The target is bacterial hypoxanthine phosphoribosyltransferase.

Target sequence: MTMTNLSLKPYITEEQIQQKVKELGATLSKKYKNEKVVAICVLKGSFMFYSDLVRNIEADITCEFFGVASYHGGTSSSGEVKVTLDLAGPVENCHVILVEDIVDTGLTMNYLKNAIQSRKPKSLTTVALLEKPDALKVKCDIDHVGFKIANDFVVGYGLDYQGYYRNLPYIAQVQNFQ

Starting minibinder: NSERTLRFALRLEFLYAMNGDGNEDFERMLDELAEKFSEYLQGDGSEEDEKMMEEMEEELDEIYREMEEYRRRKRQQ

Predicted starting complex, target first:
Amino acid sequence: MTMTNLSLKPYITEEQIQQKVKELGATLSKKYKNEKVVAICVLKGSFMFYSDLVRNIEADITCEFFGVASYHGGTSSSGEVKVTLDLAGPVENCHVILVEDIVDTGLTMNYLKNAIQSRKPKSLTTVALLEKPDALKVKCDIDHVGFKIANDFVVGYGLDYQGYYRNLPYIAQVQNFQ
Amino acid sequence: NSERTLRFALRLEFLYAMNGDGNEDFERMLDELAEKFSEYLQGDGSEEDEKMMEEMEEELDEIYREMEEYRRRKRQQ
């Protein structure tokens, strides 16, 4: 049974995304003028946003990647999660930008903020392309948010459903779940 | 450890998604667990914190089993 026949409604266009990325890049460039910065991509969902964002930041950027394999809605009751890629180097006394694709409950973002802070960076700035403010379950401060959206399920521009649709150049609302 | 903690966060997010616009009892139980997790993140990794994580994991597993049973019963109606 294929799950590739979702009904999708374009929601945030490629042009809107690219304009926002330029704005965020300019803001971060001003903040990190003449600084060295470690920018962390939270794989897999952030990869498209991250790629565009870091190319718009005028600072001395080191690219780092944090990868997690997670199990959602599967047959295992344990919900097994493994870190598949940890940072290659230390972030102690570094300026750090943590880049996420979407924050909805705040649980994962708060974990990531805590994990990075425990490594004693010089500073930590959090950036999310999307936030669902009505879905927040815990207090979660995000320094820069691209778009605040309703609780609709979205795919595209790195965001997936069962691994599909990440490659769309825009963000779409899913109209049906079959 | 950090993998264990990340796993808990992701499993809890999954249970929220599983509950959708759903059951208020499950929402309340999940909200209480989210508060405990927030407190856990502020800890220092002591023996008390390890005990707290074990208790949170047991509670999460119990909520998951109850949600699965609830969904199973609804499918048979």

All the complexes described here were modeled, and every binding outcome is a prediction drawn from them rather than a measurement.

The first mutant combined M29R and S38D in the binder's second helix, and by the model's reckoning it was a stronger binder than the starting design. S38 had only grazed the target's V138, whereas D38 packed against it and formed a hydrogen bond with the target's N110, whose amide suits a carboxylate partner. Position 29 made no lasting contact as either residue. That points to S38D, though neither mutation was tried alone. Both were carried forward into the new parent sequence.

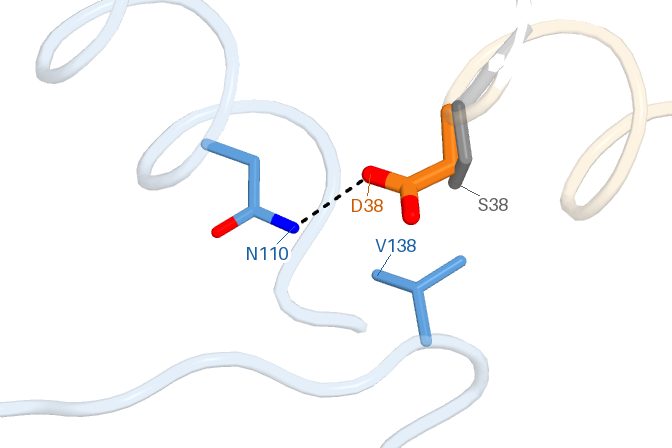
S38D beside target residues N110 and V138, with the old side chain in gray, the new one in orange and the target's residues in blue. The close-ups each come from a single predicted structure, whose polar contacts are dashed; some don't hold up in repeat predictions, and the text doesn't count them.

After D31L, also in the second helix, the predicted interface was far less stable than the parent's. D31 had lightly touched the target's K137, and with leucine there the binder could not be placed reliably. An acid near that lysine may have mattered more than so faint a contact suggested.

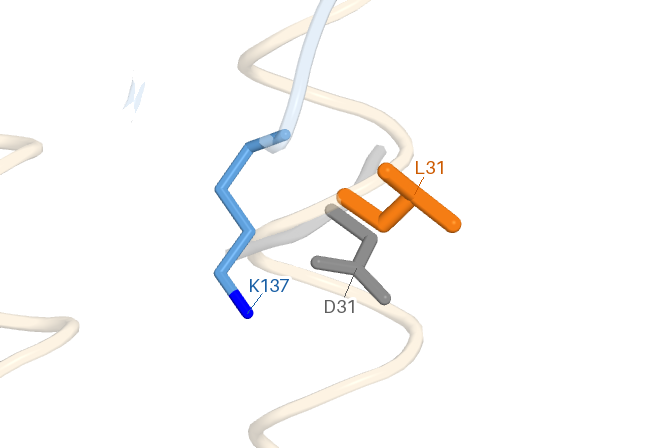
D31L with the target's K137.

R7H, in the first helix, was predicted to destabilize the complex. The arginine had rested against the target's G79 and V81. Histidine kept V81, picked up neighboring E80 and hydrogen-bonded to the backbone of G79. Elsewhere, however, the binder's E3 lost its hydrogen bond to the target's V83 backbone, and the binder's R11 came away from the target's S76. Those losses may have outweighed the local gains.

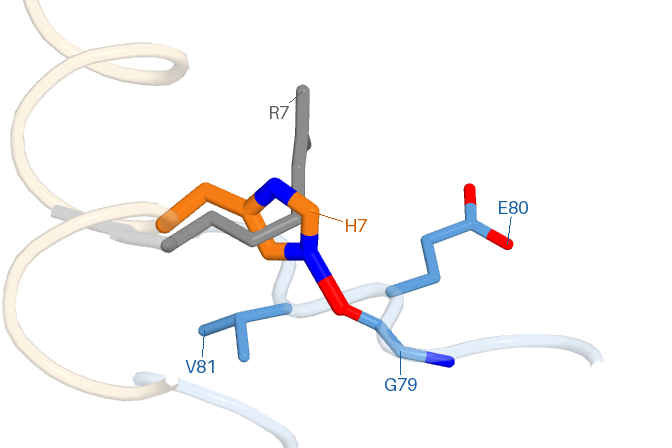
R7H with target residues G79, E80 and V81.

The model rated the E13L mutant a far weaker binder than the parent sequence. From the first helix, E13 had hydrogen-bonded to the target's T105 and T108, including the T108 backbone, and packed against T105 and L107. Leucine removed a negative charge near the target's acidic D104, but its side chain cannot accept hydrogen bonds, which probably explains why no convincing binding mode remained.

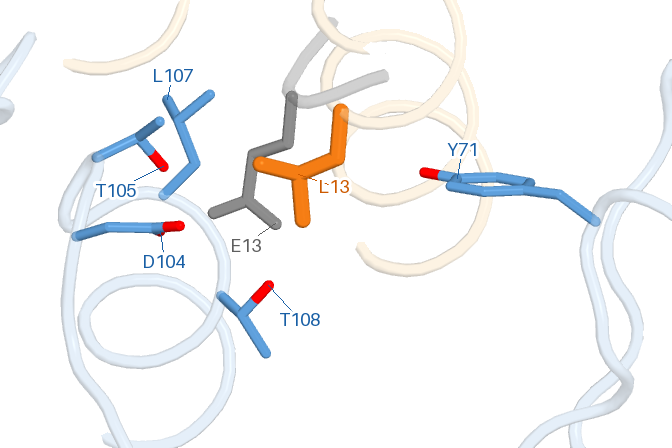
E13L among target residues Y71, D104, T105, L107 and T108.

With E3M and Y16F together in the first helix, the modeled interface was less stable. M3 still touched the target's V83, but gave up glutamate's hydrogen bond to that backbone and its packing against K82. F16 kept tyrosine's contacts with the target's L107 and K137, while packing elsewhere along the helix was both gained and lost. Position 3 showed the more obvious damage, but the two effects could not be separated.

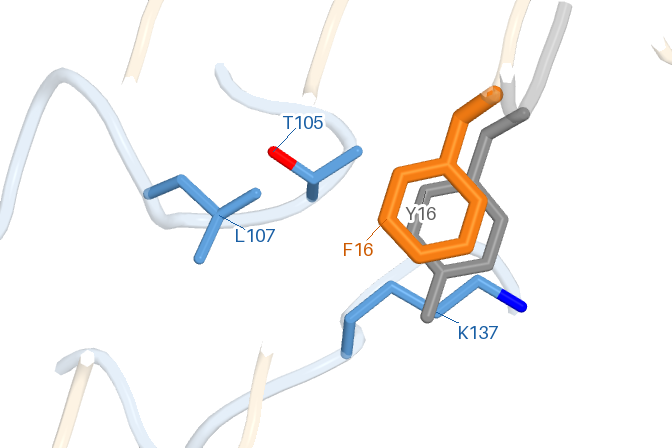
Y16F with target residues T105, L107 and K137.

D25E left the predicted stability of the complex about the same, and the parent sequence stayed. Neither acid at this second-helix position engaged the target consistently. The binder's R11 lost its contact with the target's S76, apparently at little cost.

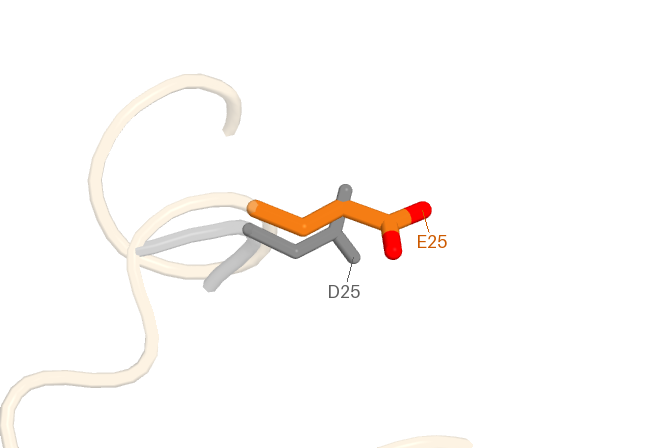
D25E, with no target residue close enough to draw.

A34D, in the second helix, gave a much weaker binder according to the model. The small alanine had sat just within reach of the target's L107, K137 and V138, and the mutant had no dependable placement. A short, charged side chain may have been hard to accommodate so near the leucine and valine.

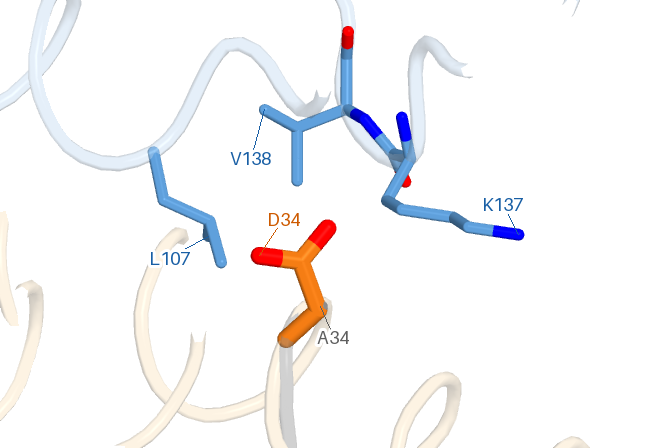
The A34D mutant laid onto the parent's pose, with target residues L107, K137 and V138.

Pairing L6S with D25E made the computed interface far less stable. L6, in the first helix, had nestled against the target's F66, V68 and Y111, and the model could not settle on how the mutant bound. Since D25E alone had changed little, L6S was the likely cause: serine is too small and polar to cover such a hydrophobic patch.

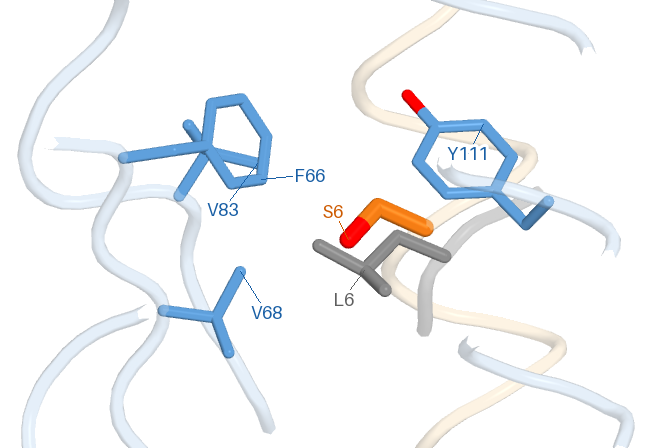
L6S with target residues F66, V68, V83 and Y111.

The predicted effect of L10N with A34E was to destabilize the complex. In the first helix, N10 traded leucine's contact with the target's V81 for packing against G79 and a hydrogen bond to its backbone. E34 formed a salt bridge with the target's K137, perhaps because glutamate reaches farther than aspartate. The whole binder shifted, finding some new contacts but losing the hydrogen bonds from its S2 and E3 to the target's Y111 and V83. Neither mutation could be blamed alone.

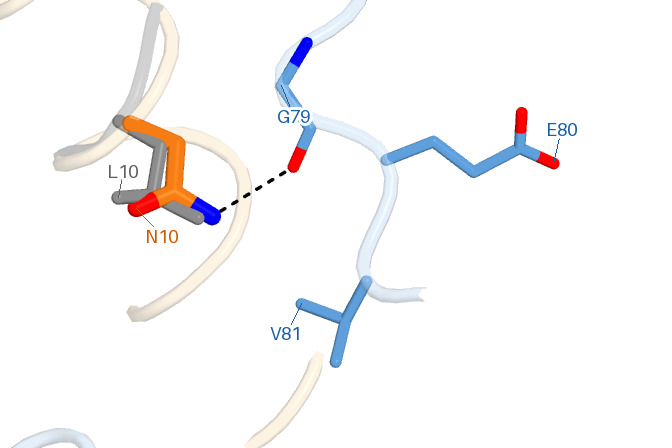
L10N with target residues G79, E80 and V81, with the old binder laid onto the new pose.

By the model's estimate, the L12F mutant bound far more weakly than the parent sequence. L12, in the first helix, had lain against the target's L107, and phenylalanine left the binder's position uncertain. Both residues are hydrophobic, so the trouble was probably the size and shape of the rigid ring.

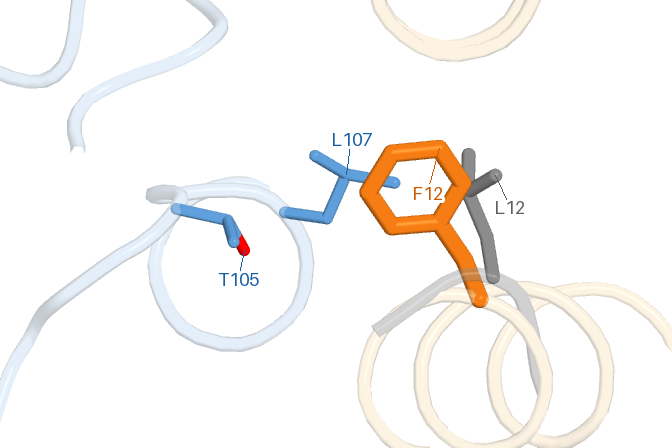
L12F with target residues T105 and L107.

After A17K, in the first helix, the interface was predicted to be more stable. Alanine had made no persistent contact, while the longer lysine just reached the target's D104. No salt bridge appeared, but a positive charge may have helped where D104 and the binder's E13 brought like charges together. A17K joined the parent sequence.

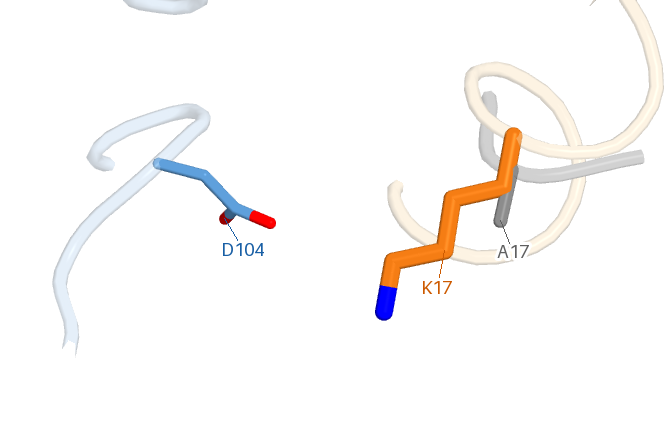
A17K with the target's D104.

Together, E13D and F37L greatly destabilized the modeled complex. The shorter D13 still hydrogen-bonded to the target's T105 and T108, but lost the bond to the T108 backbone and the packing against T105 and L107. In the second helix, L37 only brushed the target's L107, where phenylalanine had packed. The binder's E3 and L41 also lost hydrogen bonds, and a new salt bridge from its D31 to the target's K137 evidently did not compensate. Either mutation, or both, could have been responsible.

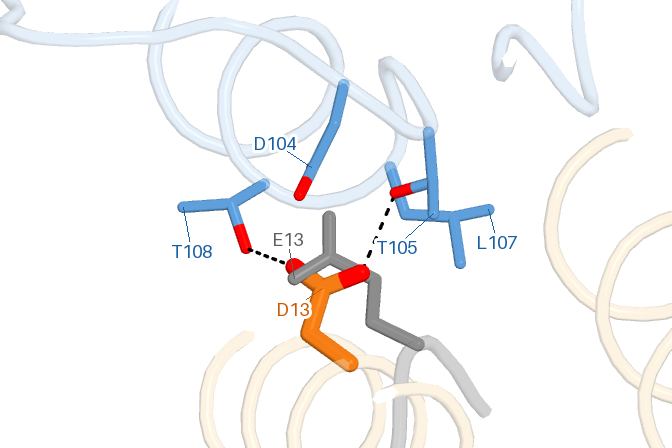
E13D with target residues D104, T105, L107 and T108.

The S2L mutant was computed to be a weaker binder than the parent sequence. At the start of the first helix, both residues hydrogen-bonded to the target's Y111 through their own backbone. Farther away, the binder's F14 gained contact with the target's S76, and its D38 lost contact with the target's V138. These small changes did not clearly explain the result.

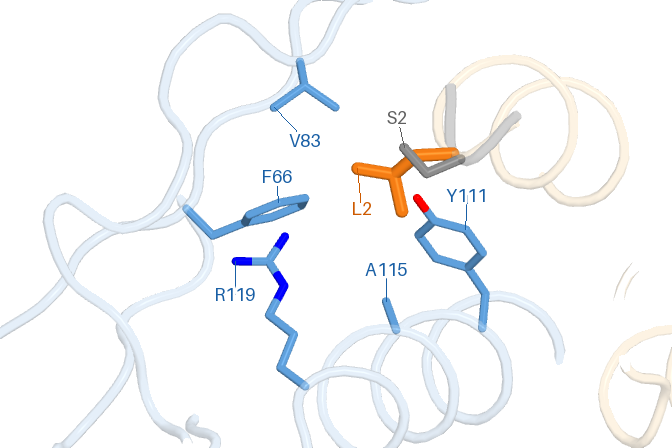
S2L with target residues F66, V83, Y111, A115 and R119.

With L10K, the modeled interface became more stable. Lysine packed against the target's V81 just as leucine had, so the contacts offered no explanation for the gain. Its long hydrocarbon stem can plausibly stand in for leucine in a way that the short asparagine tried earlier could not. L10K was kept in the parent sequence.

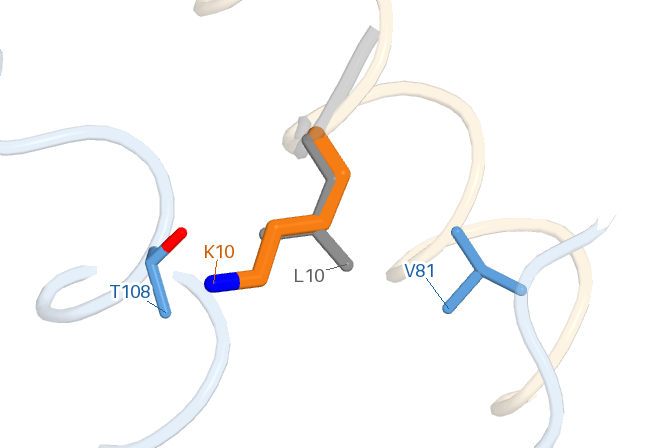
L10K with target residues V81 and T108.

E68K, in the third helix, left the complex about as stable in the prediction. Neither residue held a contact with the target, which may be why reversing the charge mattered so little, and the mutation was not kept.

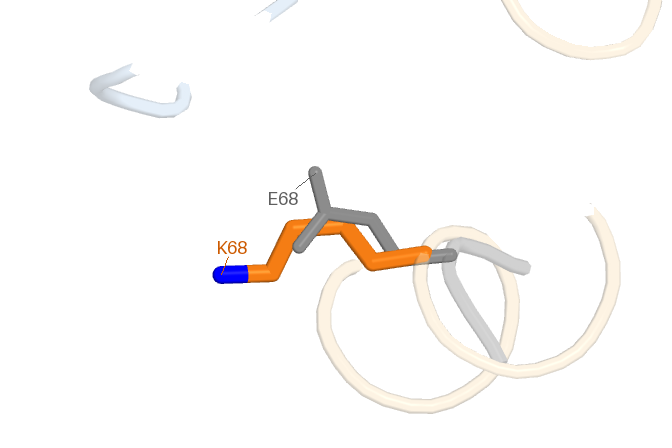
E68K, with no target residue near enough to show.

The model judged the E54A mutant about as good a binder as the parent sequence, which again stayed. This third-helix position had no regular partner on the target as either glutamate or alanine.

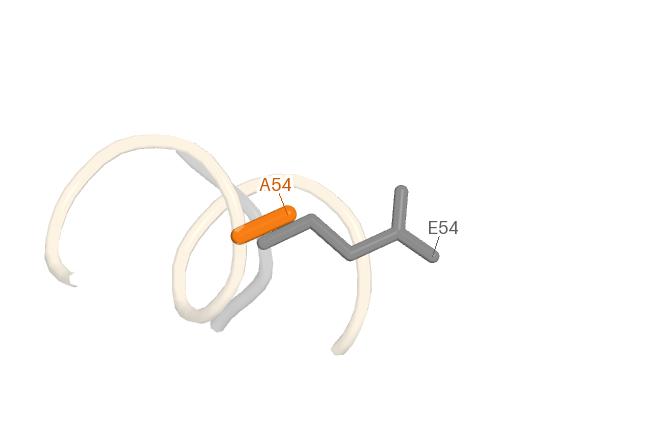
E54A, with no target residue within drawing distance.

After E55R, one position along, the predicted interface was about as stable as before. Neither side chain engaged the target steadily. The binder's R11 gained a hydrogen bond to the backbone of the target's S78 without evident benefit, and the mutation was left behind.

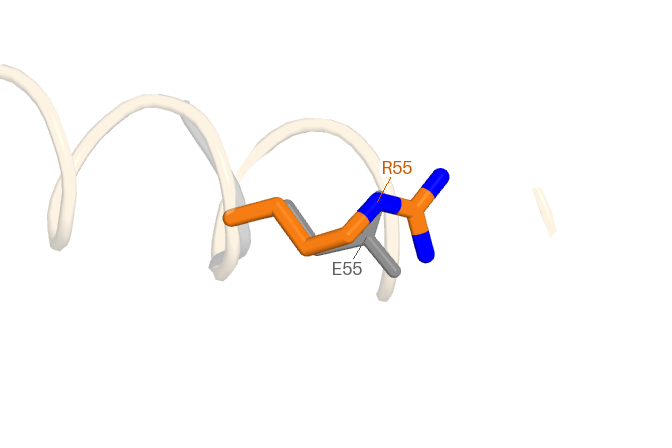
E55R, with no target residue close enough to appear.

The best design overall was therefore the mutant carrying L10K, A17K, M29R and S38D. Its interface was modeled with confidence, and it was predicted to bind far better than the starting minibinder.

Final sequence: NSERTLRFAKRLEFLYKMNGDGNEDFERRLDELAEKFDEYLQGDGSEEDEKMMEEMEEELDEIYREMEEYRRRKRQQ

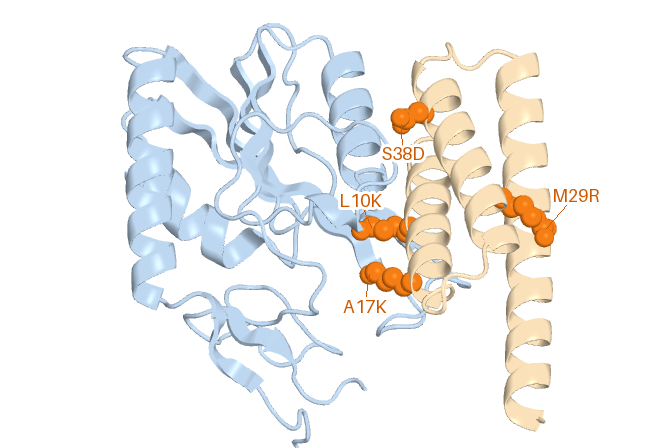
The whole final complex, with the target in pale blue, the binder in pale orange and the side chains changed by L10K, A17K, M29R and S38D as orange spheres.

Against this target, the predictions favor a binder whose first helix combines fitted hydrophobic packing with precise polar contacts. That means leucine at position 6 for the target's F66, V68 and Y111, leucine at 12 for its L107, and glutamate at 13 for its T105 and T108. Arginine is preferred over histidine at 7, and lysine suits both position 10, against the target's V81, and position 17, near its D104. The binder's E3 and F37 look worth keeping, though each was changed only alongside another mutation. In the second helix, the favored design places aspartate at 38 beside the target's N110 and acids at 27 and 31 near its K137, with leucine at 41 against its N110, Y111 and N114, although positions 27 and 41 were never varied.

The predictions argue against a small polar residue at binder position 6, a phenylalanine at 12, an aspartate at 34, and leucine at 2, 13 or 31. They also suggest little to gain at positions such as 25, 54, 55 and 68, which make no lasting contact with the target.